The target is a DUF4422 domain-containing protein from Eubacteriales.

Target sequence: MSIYIVTHKIFDIPKENGYIPIQVGAIRGHVLPKGAYFDDDGDNISDKNKNYCELTGIYWLWKHVKDDYIGIVHYRRYFSRHYNGRLLSKSDIEKQLKKHDMILPFIRHLDKTVIEQYCESGYKKDLFITGEVIKEKYPEYYDEFEKFINGKDVYFGNMFITSKTIYDDMCRWMFDILFEVERRVDVSEYSEYFSRIYGFISERLLYVYVSHNKLDIFETGVVNTEEKWSFKKRFLTGIKRVINYYLKG

Starting minibinder sequence: GKTKAQWRAERRAEAYANLTEEYRTDRAGFLELWRLSQKALSVVTDEDHRQYFRDVDEVFREVYEELRQ

This is the structural model for those sequences.
């Protein structure tokens, strides 16, 4: 079991066992130290990193690694039991994955619909094109997609820990959708931020996949190593999210 | 790295220091945080989450008993 830390830059690598850095967009030049993985070898989409972001690492891991369980985290965001606790250990993760299908961050409950929130970082038309692709290629997912984009619940971060079996099936499904969306969308005039389109769409597709397949989810806290939240804010946020997970799901 | 016991001790110490300050500066806020933590303990079924909230409840109680007189 390995937890891959997606990054574009050098960072302080956790000393805990099983955390392995992978450089995304590595075709543009290797900057990580010895022992890192790079997404630009063999079957890869490293050259799409500007639009796909961390997904270029997720794709490479799908095609090249054979772990029994796989985690995706970020250079500044890691799973823990509580907001200022230690990172989850291999044994913590194995314990949860005996009972649950996937570990995710606490779900976010938005003040607005997913469609409305998506418009802060993308064009509404691209989310509708995604729906059209799903309707054509995976019609059994379409009702869930429609319910989701009109709802207010989302998993942010493109971070999770699951079995390689689930990982591979989710990647097959997700990339088949995203590559078709890419064929239909012209991003040439998008701003730098809006051009991260497939990274943003994938956050939404994650919810659709886990919800449609009725995966048993263990939600847990995320530490942000660059976050400056007060103790009170972290503690209160953490308590409320735990209560919500157990009462509302 | 640190052992599980070392992390637990450090977390308890951090919580004690910060909740002491919360009690001194906003006692009503301290009591509301405590109430919420007890609600969390009442609904949590995962044993590691339960242990976390038991530790938290102990810290609240220790701070409260120390500072109320």

All structures and effects on binding described here were predicted by a computer model, not measured.

## Variant 1: R11F

The swap R11F replaced an arginine in the binder's first helix that lay against the target's His82. The variant was predicted to bind better than the start and became the running best. Phe11 rested on target Tyr83 instead, while binder Phe53 gained contact with target Ile239 and binder Leu33 left target Phe235. An uncharged ring probably suited these aromatic surroundings better than a flexible, charged chain.

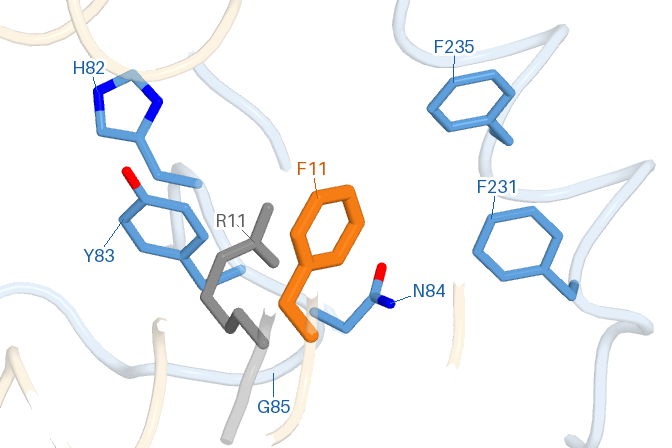
R11F near target His82, Tyr83, Phe231 and Phe235, with the old side chain gray, the new one orange and target residues blue. Here and below, any dashes link polar atoms that lie close in one sampled model; the text follows the consensus of the predictions, so the two can differ.

## Variant 2: L19M

Further along the first helix, L19M changed a leucine that touched the target's Phe231. Predicted affinity held about level, and the running best kept its leucine. Met19 met the same ring, suggesting that either of these similarly sized hydrophobic side chains could cover it.

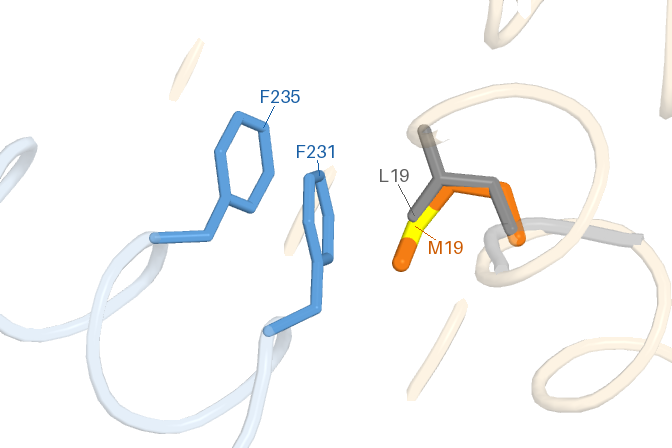
L19M beside target Phe231 and Phe235.

## Variant 3: V44N and Y52L

V44N altered the binder's loop between the second and third helices, where valine touched target Tyr246, and Y52L replaced a third-helix tyrosine lying against target His82 and Tyr83. The pair was predicted to bind far more weakly than the running best and was dropped. Both positions kept their partners, and Asn44 even added a hydrogen bond to Tyr246, but binder Asp46 lost its salt bridge to target Lys99. These modest contact changes did not explain so large a fall.

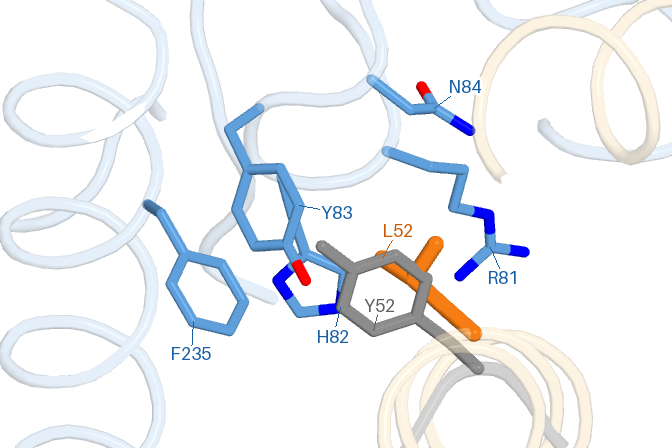
Y52L among target His82, Tyr83 and Phe235.

## Variant 4: D26Y and S37Y

D26Y replaced a loop aspartate that grazed the target's Lys232, and S37Y a second-helix serine that only just reached the target's Ile239. Predicted affinity fell sharply, so neither swap was kept. Tyr26 found no lasting partner, whereas Tyr37 lay across target Phe235 and Ile239. Elsewhere, binder Asp46 lost its salt bridge to target Arg81. The added bulk may have disturbed the fit, a reminder that extra contact need not help.

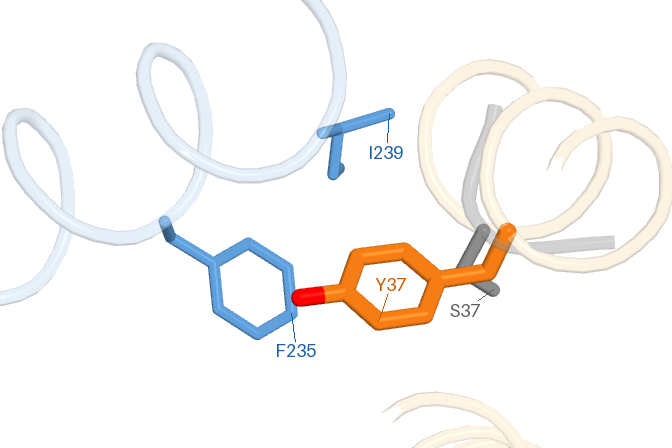
S37Y next to target Phe235 and Ile239.

## Variant 5: D26P and L33F

D26P changed the same aspartate at the fringe of target Lys232, while L33F enlarged a second-helix leucine that touched target Leu236. By the model, this variant was much less likely to bind, and the running best stood. Pro26 made no steady contact. Phe33 spread over target Phe231, Lys232, Phe235 and Leu236, but salt bridges from binder Glu22 to target Lys232 and from binder Asp46 to target Arg81 disappeared. The ring may have crowded the site, or proline may have strained the loop.

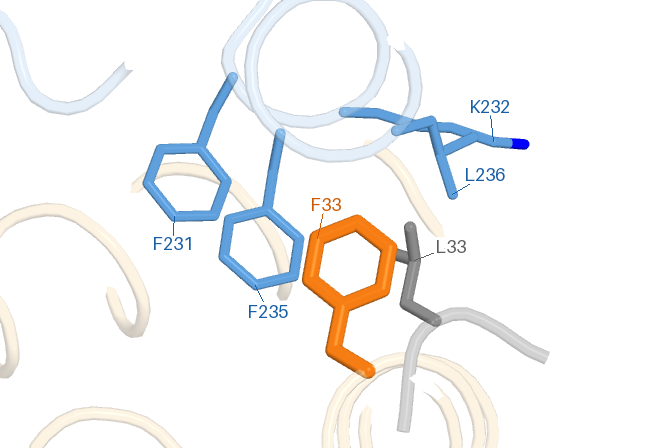
L33F with target Phe231, Lys232, Phe235 and Leu236, the old binder overlaid on the new pose.

## Variant 6: L19A and L36Q

L19A shortened the leucine on target Phe231, and L36Q made polar a second-helix leucine that brushed target Leu236, Ile239, Lys240 and Ile243. Together they were predicted to diminish binding and were set aside. Ala19 no longer held any target residue, and Gln36 merely skimmed Ile243. Reduced hydrophobic cover was a plausible cause, though either swap could have been responsible.

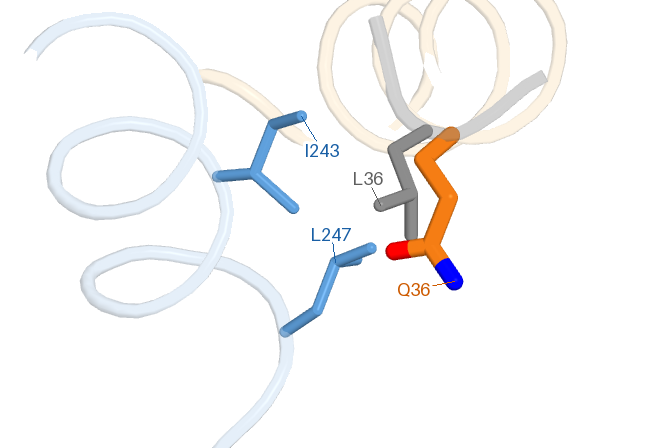
L36Q near target Ile243 and Leu247, with the old binder superimposed on the new pose.

## Variant 7: V44A and V56A

V44A trimmed the loop valine on target Tyr246, and V56A trimmed a third-helix valine on target Phe235. The result was predicted to bind more tightly, and both swaps joined R11F in the running best. Each alanine kept its aromatic partner. Binder Phe11 also reached target Phe231 and binder Leu33 regained Phe235, although binder Asp46 lost its bridge to target Arg81. Smaller side chains perhaps let the helices settle closer, but the two swaps were not tested separately.

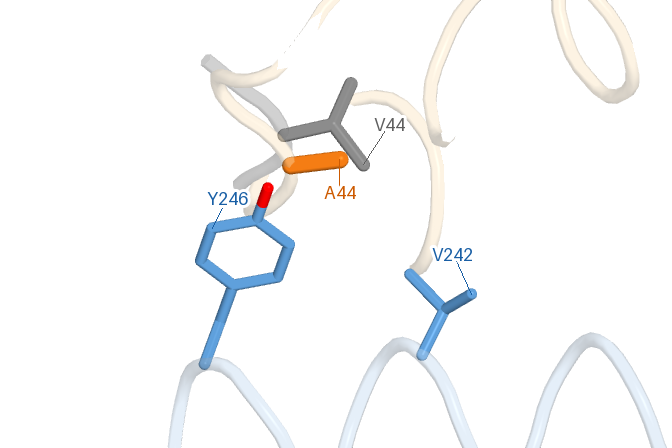
V44A beside target Val242 and Tyr246.

## Variant 8: A44I and D46Y

A44I enlarged the new alanine on target Tyr246. In the same loop, D46Y replaced an aspartate that hydrogen-bonded to target Gln96, paired with target Lys99 and touched target Phe218. This variant was predicted to bind worse and went no further. Ile44 added target Val242. Tyr46 lay against target His100, Phe218, Tyr245 and Tyr246 and kept a backbone hydrogen bond to Tyr246, but lacked the links to Gln96 and Lys99. The extra packing apparently could not replace those polar interactions.

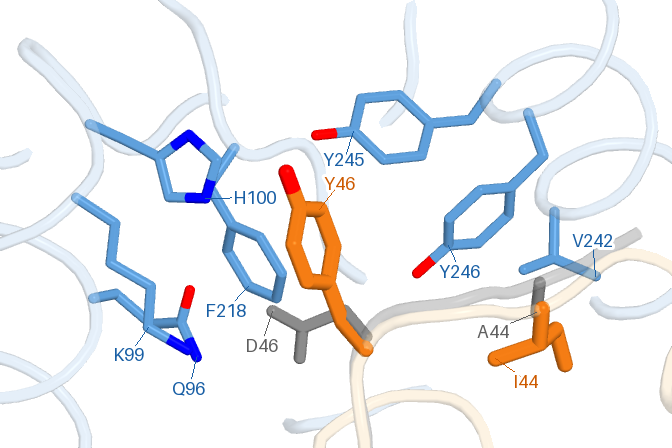
D46Y and A44I amid target Gln96, Lys99, Phe218, Val242 and Tyr246.

## Variant 9: W7R and F53Y

W7R replaced a first-helix tryptophan resting on target Gly85 and Arg86. F53Y added a hydroxyl to a third-helix ring surrounded by target His82, Phe235, Gly238, Ile239 and Val242. Predicted affinity fell, leaving the running best unchanged. Tyr53 touched only Ile239 and Val242, while Arg7 sat close to Arg86, with which binder Lys4 lost contact. Repulsion between the arginines was a reasonable suspect, although this pair alone could not assign blame.

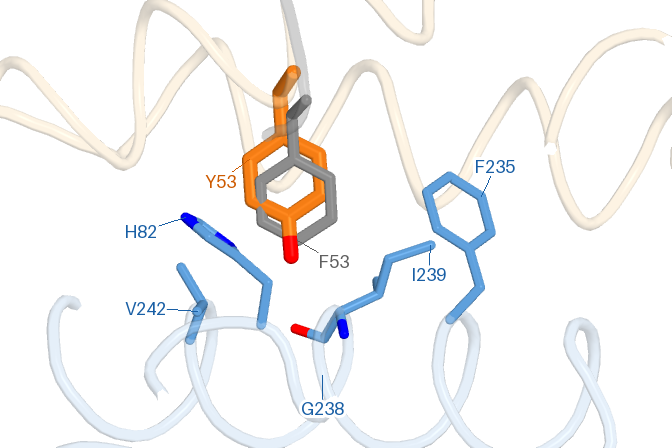
F53Y among target His82, Phe235, Gly238, Ile239 and Val242.

## Variant 10: E22L and D48Q

E22L removed a first-helix glutamate that paired with target Lys232. D48Q neutralized a third-helix aspartate that paired with target Arg81 and hydrogen-bonded to target Gln96. The variant was predicted to bind about as well as the running best and was not adopted. Leu22 had no stable partner, while Gln48 lay against target Arg81, Asp92 and Gln96 and hydrogen-bonded to the Asp92 backbone. These contacts may have offset the lost salt bridges, or the bridges may have contributed little.

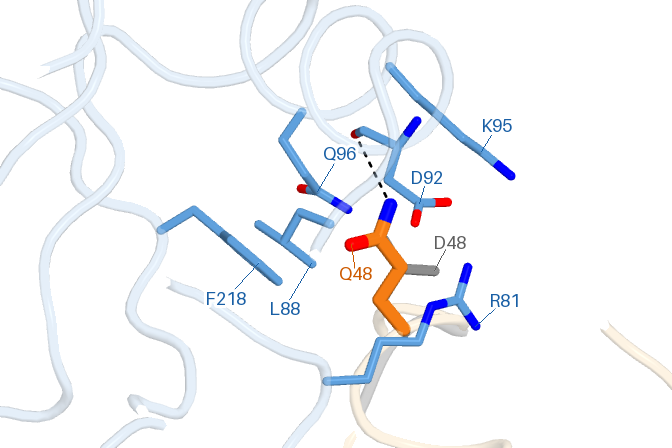
D48Q with target Arg81, Asp92, Lys95 and Gln96.

## Variant 11: D46T and H49V

D46T changed the aspartate that engaged target Gln96, Lys99 and Phe218. H49V replaced a third-helix histidine nestled among target Phe218, Val242, Tyr245 and Tyr246, with hydrogen bonds to Tyr246 and the backbone of target Glu219. The swaps were predicted to diminish binding greatly and were discarded. Thr46 managed only a hydrogen bond to Tyr246, and Val49 touched target Tyr83 and Val242. Short, branched side chains probably could not supply the charge, ring packing and hydrogen bonding that this region accommodated.

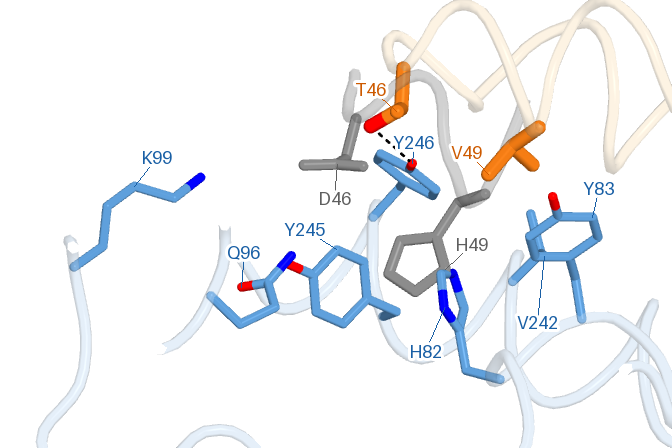
H49V and D46T near target Tyr83, Gln96, Lys99, Val242 and Tyr246.

## Variant 12: E47D and F53Y

E47D shortened a third-helix glutamate with no regular target partner, and F53Y again modified the ring between target His82, Phe235, Gly238, Ile239 and Val242. Predicted affinity rose, and both swaps entered the running best. Asp47 formed a salt bridge with target Lys95, binder Asp46 recovered its bridge to target Arg81, and Tyr53 again touched Ile239 and Val242. The shorter acid may have placed its charge better. Since F53Y also appeared in variant 9, its companion swaps probably decided the different outcomes, and its own effect remained uncertain.

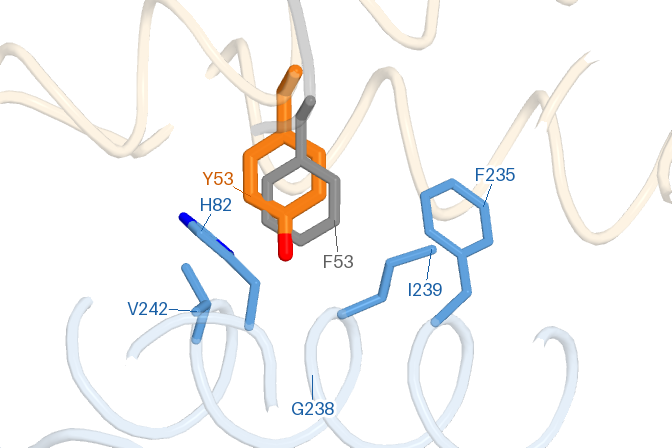
F53Y shown with target Phe235, Ile239 and Val242.

## Variant 13: E14M and L36F

E14M replaced a first-helix glutamate that lay on target Phe231 and formed a salt bridge with target Arg234. L36F enlarged the leucine in light contact with target Leu236, Ile239 and Ile243. The model rated this variant less likely to bind, so it was not retained. Phe36 pressed against those residues and target Lys240, but binder Leu33 lost Leu236. Met14 kept Phe231 without the salt bridge, a loss that may have outweighed the new packing.

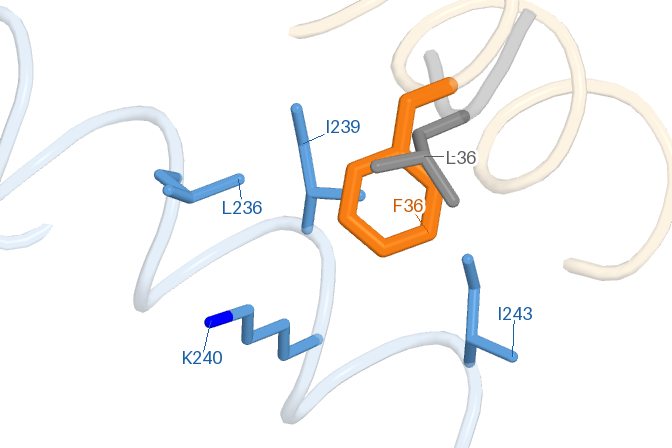
L36F facing target Leu236, Ile239, Lys240 and Ile243.

## Variant 14: Y53L

The single swap Y53L exchanged the tyrosine on target Ile239 and Val242 for leucine. This design was predicted to bind far worse, and Tyr53 stayed. Leu53 reached only Val242, and the binder shifted on the target: its Phe11, Ala15 and Leu19 all left target Phe231, the latter two moving onto target Phe235. An aromatic ring at position 53 therefore seemed to hold the wider interface in register.

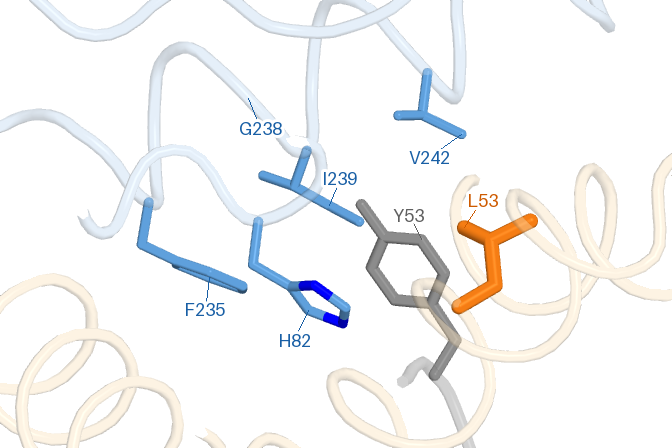
Y53L amid target Phe235, Ile239 and Val242.

## Variant 15: Q6E and K39I

Q6E changed a first-helix glutamine that made no consistent target contact, and K39I a second-helix lysine leaning on target Ile243. Predicted binding was essentially unchanged, and neither swap was carried forward. Glu6 remained free of the target, and Ile39 still met Ile243. That contact probably needed only a hydrocarbon surface, which lysine's long chain also offers.

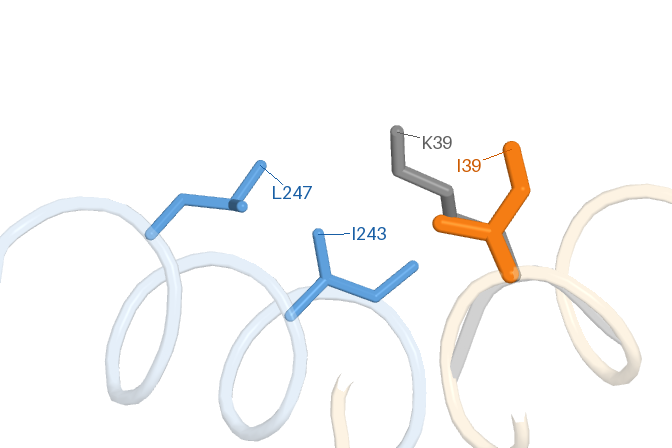
K39I alongside target Ile243 and Leu247.

## Variant 16: E14Q and A15I

E14Q neutralized the glutamate paired with target Arg234, and A15I enlarged its neighbor; both old residues touched target Phe231. Predicted affinity dropped steeply, and the pair was rejected. Gln14 and Ile15 still met Phe231, but the salt bridge was gone, and binder Phe11 lost both Phe231 and target Phe235. Branched isoleucine may have wedged the first helix away, compounding the loss of charge.

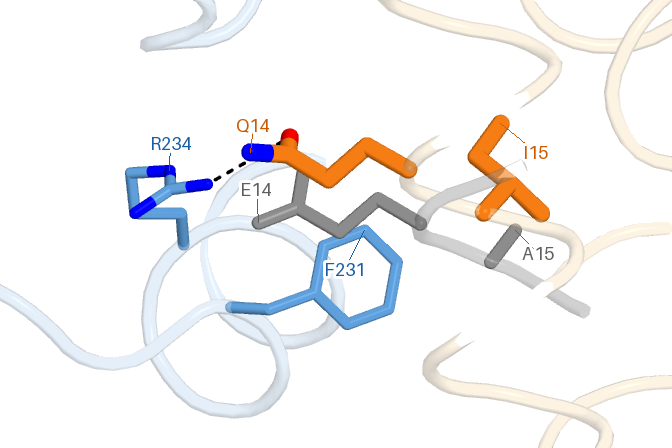
E14Q and A15I next to target Phe231 and Arg234.

## Variant 17: S37L and Y53I

S37L enlarged the serine that skimmed target Phe235 and Ile239, while Y53I replaced the tyrosine on target Ile239 and Val242. The variant was predicted to bind much more weakly and was not kept. Leu37 met target Ile243, Ile53 retained only Val242, and the binder again moved, separating its Glu14 from target Arg234. The resemblance to Y53L pointed to the missing ring, though bulk at position 37 may have contributed.

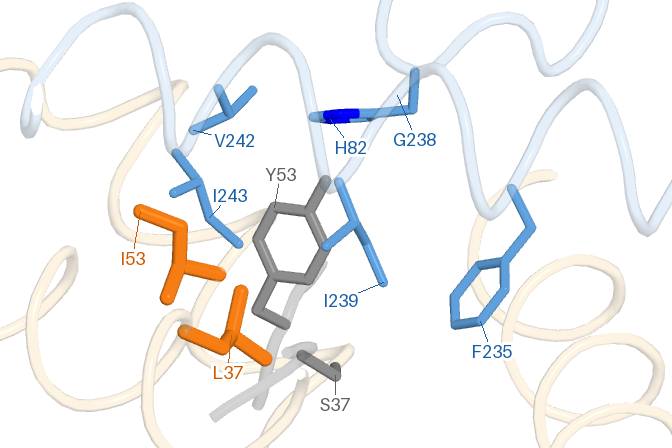
Y53I and S37L with target Phe235, Ile239, Val242 and Ile243.

## Variant 18: E14L and F60Y

E14L replaced the glutamate engaging target Phe231 and Arg234, and F60Y added a hydroxyl to a third-helix ring on target Phe235. The combination was predicted to bind worse than the running best, which stayed in place. Leu14 and Tyr60 kept their aromatic partners, but the bridge to Arg234 vanished and binder Phe11 left Phe235. Every variant at position 14 shared these losses, suggesting that the acid mattered, although it was never changed alone.

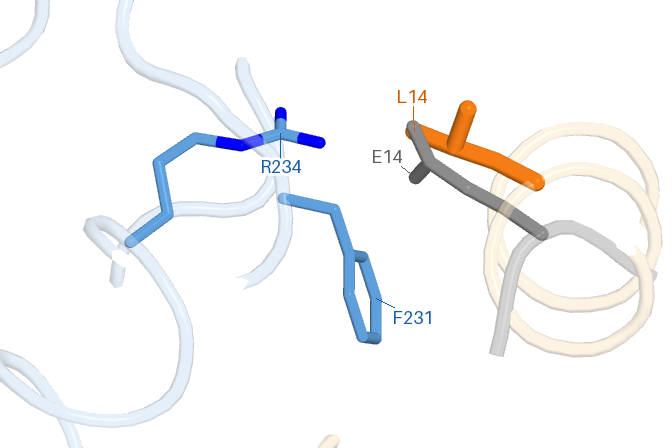
E14L beside target Phe231 and Arg234.

## What the predictions favor

The best design overall was variant 12, carrying R11F, V44A, E47D, F53Y and V56A. It was predicted to bind far better than the start, and its interface was modelled with confidence.

Final sequence: GKTKAQWRAEFRAEAYANLTEEYRTDRAGFLELWRLSQKALSVATDDDHRQYYRDADEVFREVYEELRQ

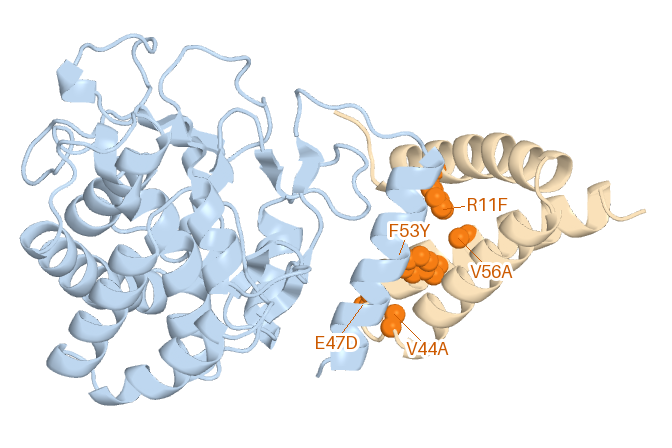
The final complex, with the target pale blue, the binder pale orange and side chains that differ from the start as orange spheres.

The predictions favor a binder that covers the target's hydrophobic helical face from Phe231 to Leu247. The clearest preference is for an aromatic ring at binder position 53, against target Ile239 and Val242. Around target Phe231 and Phe235, they favor phenylalanine at binder position 11, leucine or methionine at 19, and probably glutamate at 14 to pair with target Arg234. Alanines at binder positions 44 and 56 did well together against target Tyr246 and Phe235.

Near target Arg81, Lys95, Gln96 and Tyr246, the favored binder residues are aspartates at 46 and 47 and histidine at 49, though that evidence came from paired swaps. Binder positions 6, 22, 39 and 48 appeared more tolerant. The predictions argue against an aliphatic residue at 53 and, less certainly, against arginine at 7, uncharged residues at 14 or 46, and added bulk at 15, 33, 36 or 37, even where it creates new contacts.